# A nanobody against the sulfur relay protein DsrH

The starting design is a 121-residue nanobody (VHH) that has no well-defined position on its target, the sulfur relay protein DsrH from Colwellia. All structures and mutation effects described here come from computation, not from experiment.

Target sequence: MSMLHLVRTSAFQTSDFEQCLDVIQVNDTIVLLDDGCYNLSHDLWQQALSKIALPALYIVEAHAQARAITIDKEKINTLSLDALMTLICATEKSVTWQ

Starting nanobody: QVQLQESGGGLVQPGGSLRLSCAASGFTFKPLSESWVRQAPGEGREWVSFINTVIDRPYYADSVKGRFTIARDNVKNTLYLLMDSLKSDDTAVYYCAKSRGVVPRPGSVYWGQGTQVTVSS

This is the structural model for those sequences.
């Protein structure tokens, strides 16, 4: 059974993303959204890359664009709002980090 | 009932091409990954290619990059593997697989029955 982690807060300001990475398992999925998009620039992102396969790492494109965040597609996949809803509906369990 | 039916295998000479098809029916959920896995005689199953259906992004094993192409036809609900520049090392039974997860994992995959590909001079 896999978990969908919706990360809405920045590791520059809270411990939420660090706590997420502490409990995350190899089959889980990460979505960065809202201020969680800033985590792409945080040193902790290297830890996410070491624990979770790239096909399971996502950032909500509209939220990153609103924050002027440059997305490196070798480190994360972009996700539309429609694709986010598809992912949420298809996943049995989710946790929101906020 | 979930059913996956592979077809398009056969005997082909080195350098030849084949197109494998996987027709799917009976799913009550949208698979988040769809893949091809092969098993050579006397060997374990080897991942060949998969596609992340959330963002339509394909991935390939190094041994097949540049030679194989995975594709989907959502209207026909069919997954394809286009194989070019075939080598004797590609001889195997090819299985179609679909999963609830965005990365296919052994315990979460629905399998087809396989189609034989033989590359022989």
């Amino acid at each position: 059974m896999s978990m969908l982690h919706l990360v809405r807060t920045s590791a520059f300001q809270t411990s939420d993303f660090e706590q997420c990475l502490d409990v995350i398992q190899v089959n889980d999925t990460i979505v960065l959204l809202d201020d969680g998009c800033y985590n792409l620039s945080h040193d902790l992102w290297q830890q996410a890359l070491s624990k979770i396969a790239l096909p399971a790492l996502y950032i909500v494109e509209a939220h990153a664009q609103a924050r002027a965040i440059t997305i490196d597609k070798e480190k994360i996949n972009t996700l539309s709002l429609d694709a986010l809803m598809t992912l949420i509906c298809a996943t049995e369990k989710s946790v929101t980090w906020q | 009932q979930v059913q996956l039916q592979e077809s398009g295998g056969g005997l082909v000479q080195p350098g030849g091409s084949l197109r494998l098809s996987c027709a799917a029916s009976g799913f009550t959920f949208k698979p988040l990954s769809e893949s091809w896995v092969r098993q050579a005689p006397g060997e374990g199953r080897e991942w060949v290619s998969f596609i992340n259906t959330v963002i339509d992004r394909p991935y390939y094993a190094d041994s097949v990059k540049g030679r194989f192409t995975i594709a989907r036809d959502n209207v026909k609900n069919t997954l394809y593997l286009l194989m070019d520049s075939l080598k004797s090392d590609d001889t195997a039974v090819y299985y179609c697989a679909k999963s609830r997860g965005v990365v296919p994992r052994p315990g979460s995959v629905y399998w087809g029955q396989g189609t034989q590909v033989t590359v022989s001079s």

Residues are numbered sequentially along each chain, not by an antibody scheme. Each step mutates the nanobody and is compared with the baseline, the best design up to that point.

## The CDR2 loop

Step 1. What does N52G do? It removes a small polar side chain from CDR2, whose partners cannot be named while the pose is uncertain.

Result: Predicted affinity is lower, and N52 stays. The pose remains unsettled, so contacts offer no explanation.

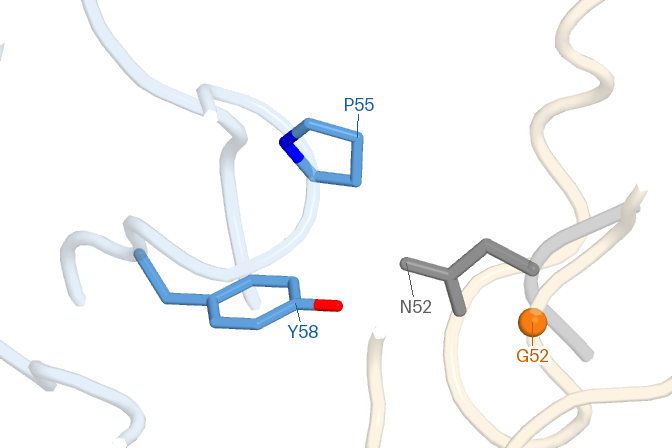
N52G is shown near target P55 and Y58, with the old side chain in gray, the new residue in orange and the target in blue. Each close-up shows one of several predicted models, with close polar atoms joined by dashes; only those that persist from model to model count as bonds in the text.

Step 2. How does I55Y fare? A branched aliphatic residue in CDR2, with no known partner yet, becomes a larger aromatic one.

Result: The mutation is predicted to be damaging and is dropped. There is still no reliable pose from which to read a cause.

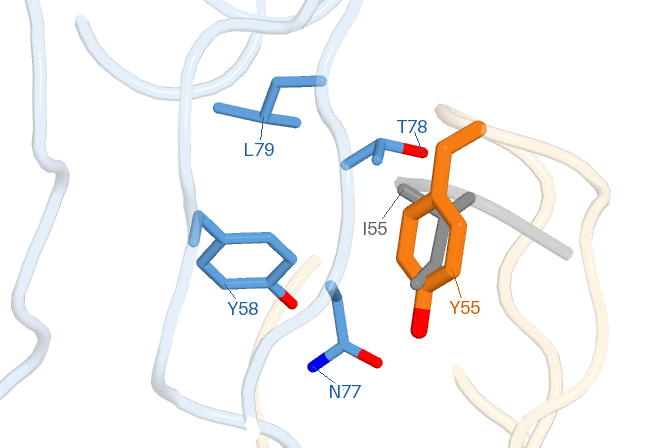
I55Y is shown with target Y58, N77, T78 and L79.

Step 3. What happens with N52W, which replaces the still unplaced asparagine with the largest side chain available?

Result: Predicted affinity is lower, and the pose stays undefined. Since both glycine and tryptophan fall short, asparagine's modest size or its polarity may matter here.

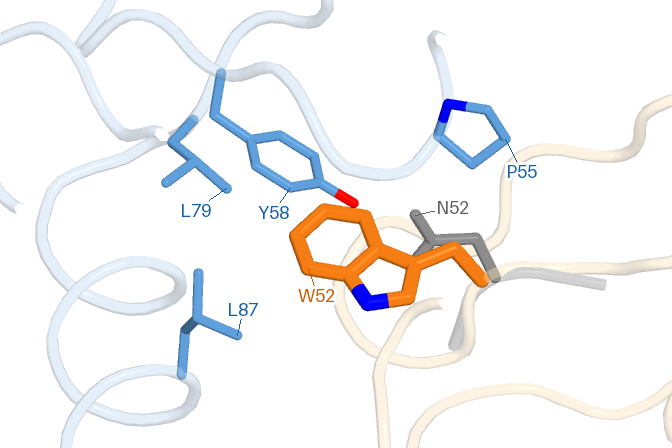
N52W appears beside target P55, Y58, L79 and L87.

Step 4. What about I55L? The isoleucine has no assignable contacts, and leucine keeps its size and hydrophobicity while moving the branch point.

Result: This is predicted to be damaging, leaving the starting design as the baseline. Side-chain shape may count at this position, though no dependable pose supports the idea.

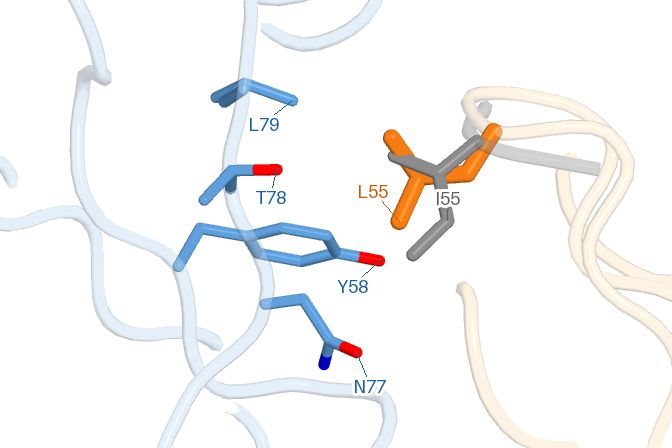
I55L is drawn with target Y58, N77, T78 and L79.

## CDR1 and the base of CDR3

Step 5. What follows from K30I? A flexible, positively charged CDR1 residue with no established partner becomes compact and hydrophobic.

Result: Predicted affinity is higher, and K30I joins the baseline. The nanobody can now be placed on the target, although I30 makes no consistent contact with it. The benefit may be indirect, perhaps through the shape of CDR1 or the removal of a charge.

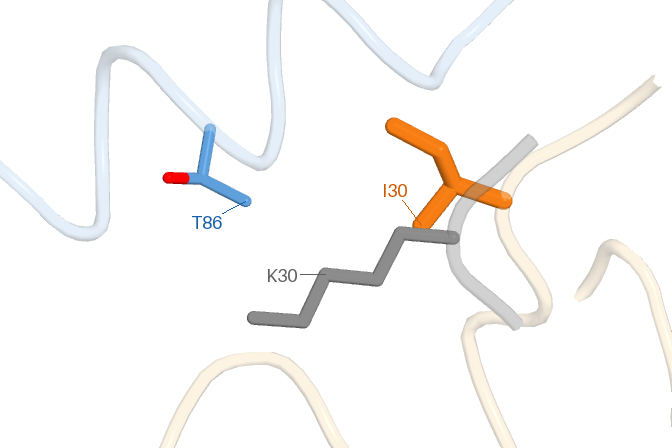
K30I is shown near target T86.

Step 6. Does V109A matter? It shortens a CDR3 valine that has no lasting contact with the target.

Result: The mutation is predicted to be advantageous and is carried forward with K30I. A109 has no regular partner either, so the contacts do not explain the gain.

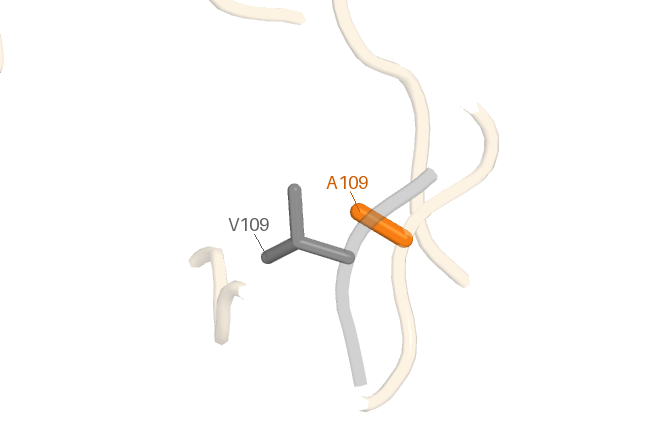
V109A is shown with no target residue close enough to draw.

## Around target P55 and N77

Step 7. What is the effect of Y59V? The CDR2 tyrosine rests against target P55, and valine is shorter and has no ring.

Result: Predicted affinity is lower, so Y59 is kept. V59 no longer holds a contact with the target. Aromatic rings stack well against proline, and valine is probably too short to reach it.

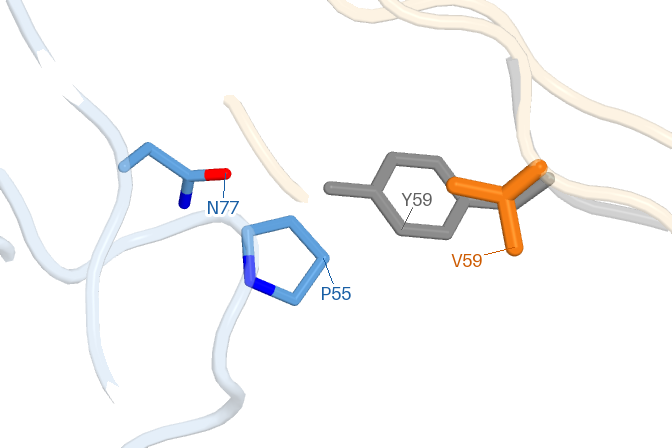
Y59V appears with target P55 and N77.

Step 8. How does the design respond to V102G, which removes a CDR3 side chain that sits against target A56?

Result: The change is predicted to be severely damaging and is discarded. The nanobody loses its defined pose. Valine probably supplies a close hydrophobic fit and restrains the loop, while glycine offers little surface and much more backbone freedom.

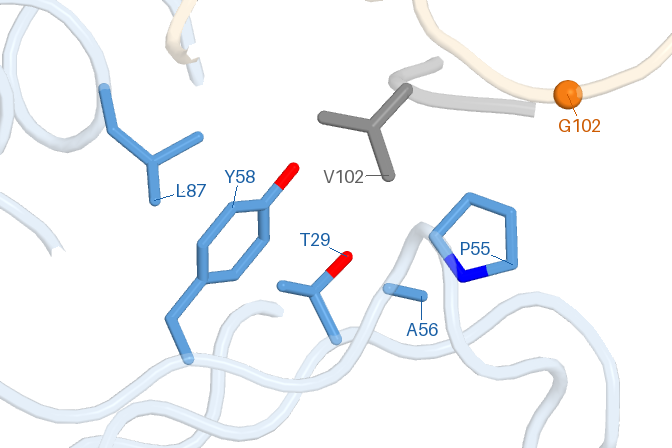
V102G is laid onto the baseline's pose, near target T29, P55, A56, Y58 and L87.

Step 9. What does N52F bring? In the current baseline, N52 hydrogen-bonds to target Y58 and to the backbone of target P55. The mutation replaces its amide with a nonpolar ring.

Result: Predicted affinity is far lower, and N52 remains. The variant cannot be placed reliably. Phenylalanine cannot make those hydrogen bonds and may crowd the site. Together with the glycine and tryptophan outcomes, this suggests a need for a short polar side chain.

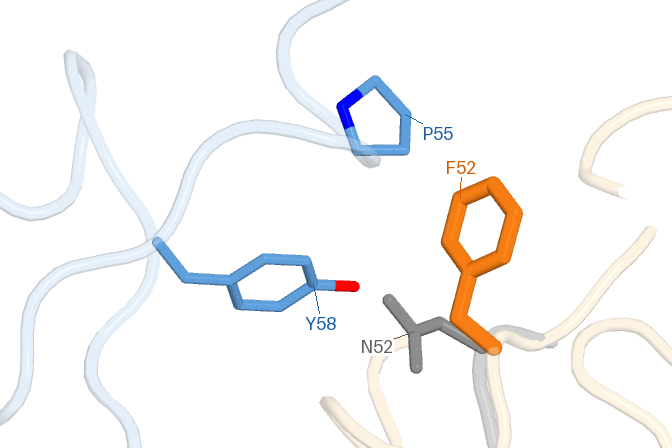
N52F is superimposed on the baseline's pose beside target P55 and Y58.

Step 10. What comes of R57G, which takes away a long CDR2 side chain that hydrogen-bonds to target N77?

Result: It is predicted to be highly damaging, so R57 stays. The pose becomes uncertain. Arginine's reach and hydrogen-bond donors probably help to hold CDR2 on the target, and glycine may also loosen the loop.

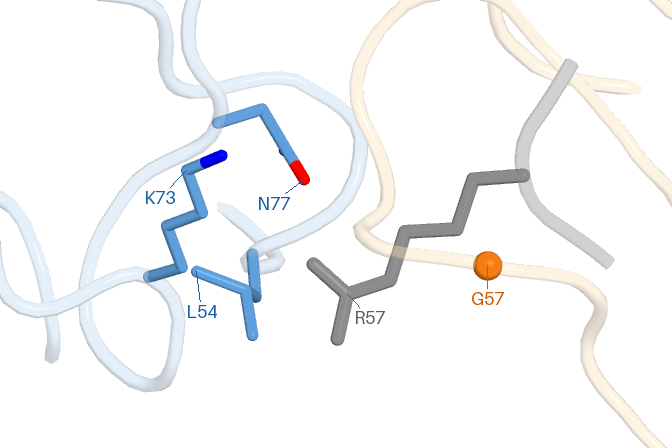
R57G is laid onto the baseline's pose with target L54, K73 and N77.

## CDR3 and the nonpolar contacts

Step 11. What happens when G101L adds a hydrophobic side chain to CDR3, at a glycine with no regular target contact?

Result: Predicted affinity is higher, and the baseline becomes K30I/G101L/V109A. L101 lies against target N27. Although asparagine is polar, its methylene and the flat face of its amide offer packing surface, so leucine probably helps by extending the interface.

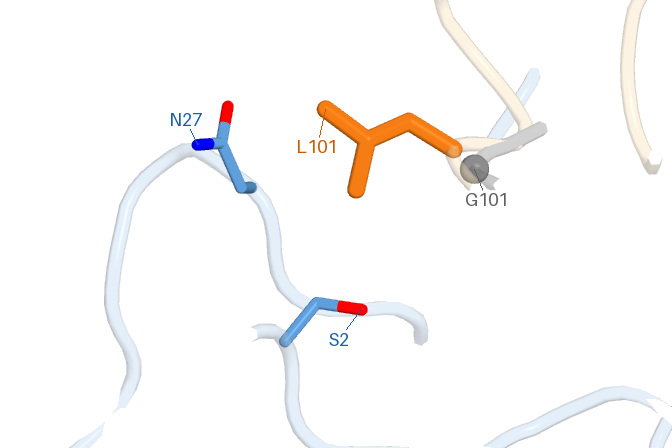
G101L is shown with target S2 and N27.

Step 12. How does F50M compare? The CDR2 phenylalanine lies against target P55, and methionine is also hydrophobic but flexible.

Result: The swap is predicted to be damaging, and F50 is retained. M50 still touches target P55, and nanobody V102 now does too. A flat, rigid ring probably fits the proline better than a mobile chain does, so keeping a contact need not preserve its quality.

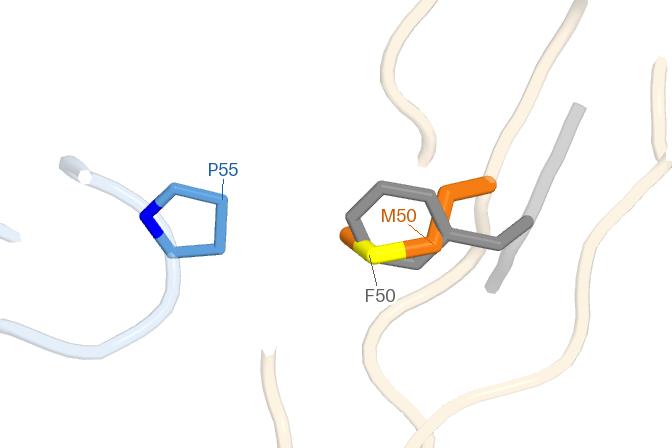
F50M is drawn next to target P55.

Step 13. What does V54M change? This CDR2 valine nestles against A83 and L87 on a target helix, and methionine is longer and unbranched.

Result: Predicted affinity is lower, so V54 stays. M54 keeps target L87 but trades A83 for T86, while nanobody V102 picks up target P55. The compact valine seems to suit the space beside A83 better.

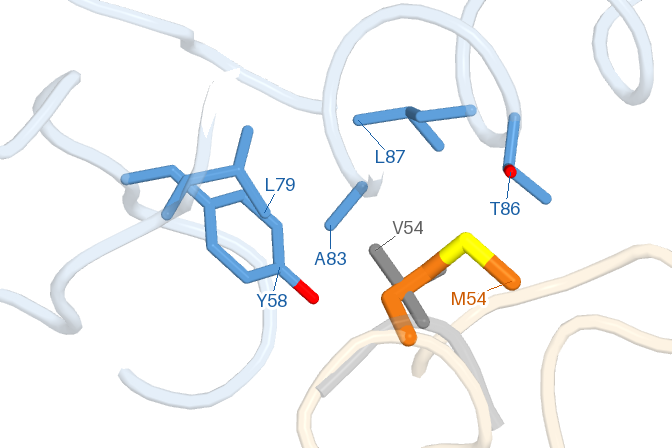
V54M appears among target Y58, L79, A83, T86 and L87.

Step 14. What is the effect of L32H? The CDR1 leucine touches L87 and A90 on the same target helix, and histidine puts a polar ring there.

Result: The mutation is predicted to be strongly damaging and is left behind. H32 keeps target A90 but loses L87. Elsewhere, nanobody V54 parts from target A83 and nanobody R100 loses its salt bridge to target E92, although nanobody V102 gains target P55. A polar ring probably sits poorly on this hydrophobic patch and shifts the neighboring loops.

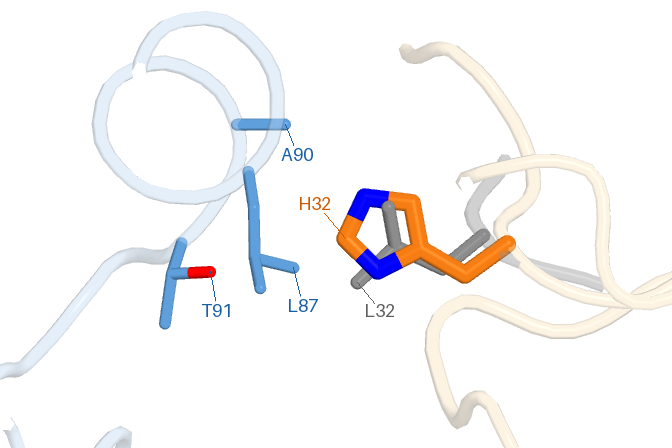
L32H is shown with target L87, A90 and T91.

Step 15. How does L101H fare, with histidine replacing the CDR3 leucine that lies against target N27?

Result: Predicted affinity is lower, and L101 is kept. H101 loses target N27 and only grazes target S2. The polar ring apparently cannot reproduce leucine's fit, even though these neighbors are themselves polar.

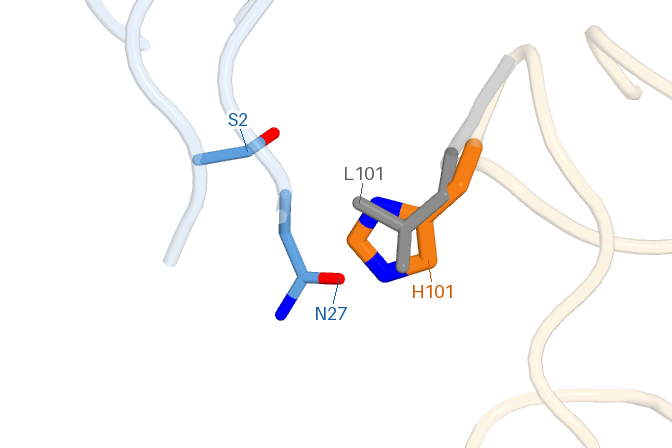
L101H is drawn near target S2 and N27.

## CDR2 opposite target Y58

Step 16. What does N52D do? N52 hydrogen-bonds to target Y58 and the backbone of target P55. Aspartate has almost the same shape but carries a negative charge.

Result: Predicted affinity is far higher, and N52D enters the baseline. D52 keeps the bond to target Y58 and gives up the one to P55, while nanobody R57 gains a hydrogen bond to the backbone of target K73. A carboxylate is a strong acceptor for a tyrosine hydroxyl, which may explain the gain. Its charge may also help to orient R57.

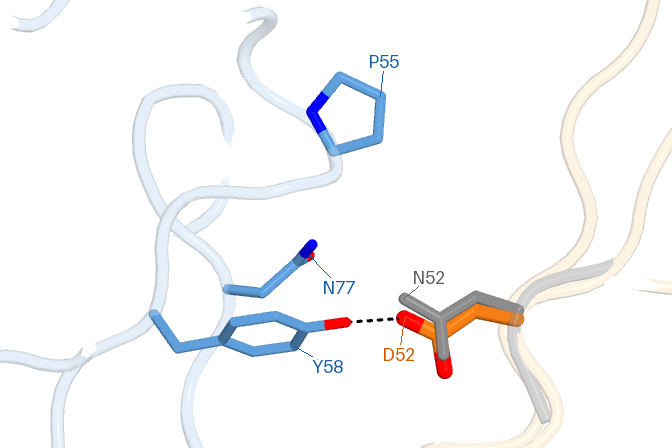
N52D appears with target P55, Y58 and N77.

Step 17. What about D52Y? The aspartate hydrogen-bonds to target Y58, and tyrosine offers a hydroxyl at the end of a large ring.

Result: This is predicted to be severely damaging, so D52 stays. No dependable pose remains. The ability to hydrogen-bond seems insufficient on so long a side chain, in keeping with the losses for tryptophan and phenylalanine.

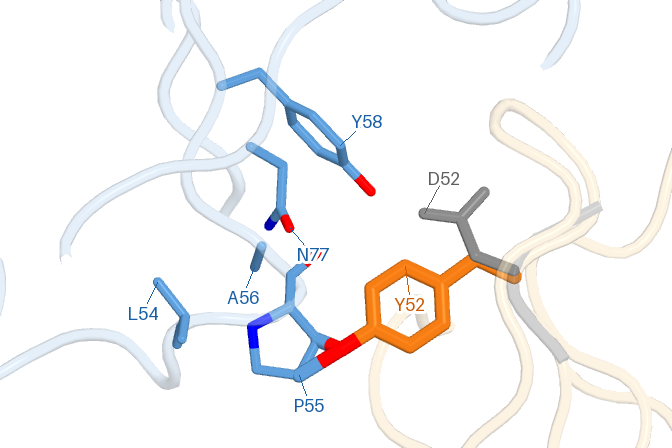
D52Y is shown with target L54, P55, A56, Y58 and N77.

Step 18. How does I55Y behave in the current baseline, where the isoleucine fits against target Y58 and N77?

Result: Predicted affinity is much lower, and I55 is retained. The nanobody no longer settles into a clear position. Tyrosine may be too bulky for this spot on the target's strands, and the earlier loss with leucine suggests that isoleucine's branching near the backbone also matters.

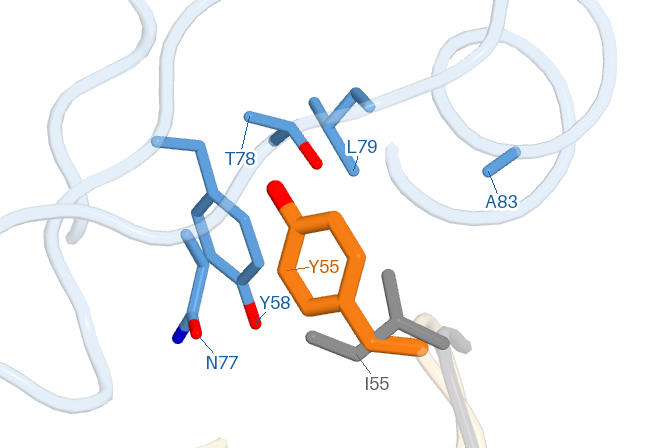
I55Y is laid onto the baseline's pose near target Y58, N77, T78, L79 and A83.

## CDR3 beside target N27

Step 19. What follows from L101Y, which puts a longer, aromatic side chain in place of the leucine touching target N27?

Result: The mutation is predicted to be damaging, and L101 remains. Y101 rests on target S2 instead, nanobody R105 takes over the contact with target N27, and nanobody V102 loses target A56. The larger ring probably rearranges CDR3 at the expense of its existing fit.

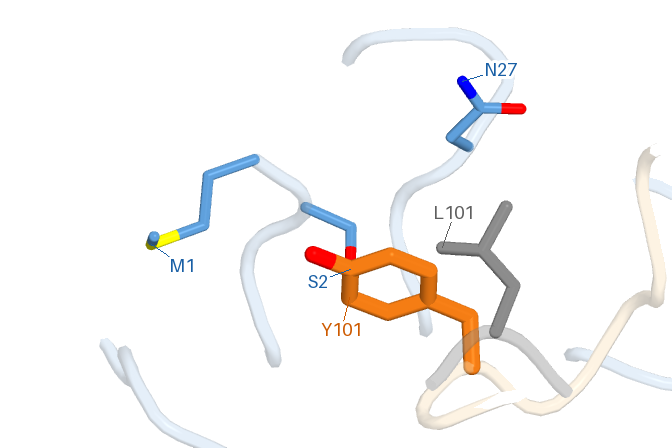
L101Y is drawn with target M1, S2 and N27.

## The whole interface

The best design is K30I/N52D/G101L/V109A. Its predicted affinity is far higher than that of the starting design, and its interface is modelled with confidence.

Final nanobody: QVQLQESGGGLVQPGGSLRLSCAASGFTFIPLSESWVRQAPGEGREWVSFIDTVIDRPYYADSVKGRFTIARDNVKNTLYLLMDSLKSDDTAVYYCAKSRLVVPRPGSAYWGQGTQVTVSS

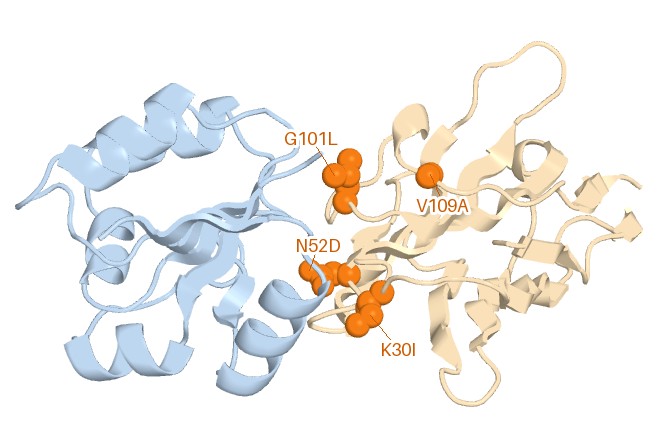
The final complex is shown with the target in pale blue, the nanobody in pale orange and the side chains of K30I/N52D/G101L/V109A as orange spheres.

What does DsrH want from a binder?

Around target P55, Y58 and N77, the predictions favor a closely fitted CDR2. Nanobody position 52 does best with a short hydrogen-bond acceptor for target Y58, with aspartate well ahead of asparagine. Isoleucine suits position 55, and arginine at 57 reaches target N77 and the K73 backbone. Aromatic rings at nanobody positions 50 and 59 cover target P55, with Y59 also hydrogen-bonding to target N77.

On the target helix bearing A83, L87 and A90, the predictions favor aliphatic side chains: leucine at nanobody position 32 and valine at 54. Nanobody I30 also touches target A90 in the final model.

In CDR3, they favor leucine at 101 against target N27 and valine at 102 against target A56 and Y58. Nanobody R100 forms a salt bridge with target E92 and nanobody V103 touches target P55, though neither is tested by mutation. Alanine is preferred to valine at 109, for reasons the contacts do not reveal.

The predictions argue against glycine at nanobody positions 52, 57 and 102, aromatic bulk at 52 and 55, and polar rings at 32 and 101. They also disfavor giving up the rings at 50 and 59. Even hydrophobic swaps such as V54M and I55L lower predicted affinity, which suggests that this surface selects for shape as well as chemistry.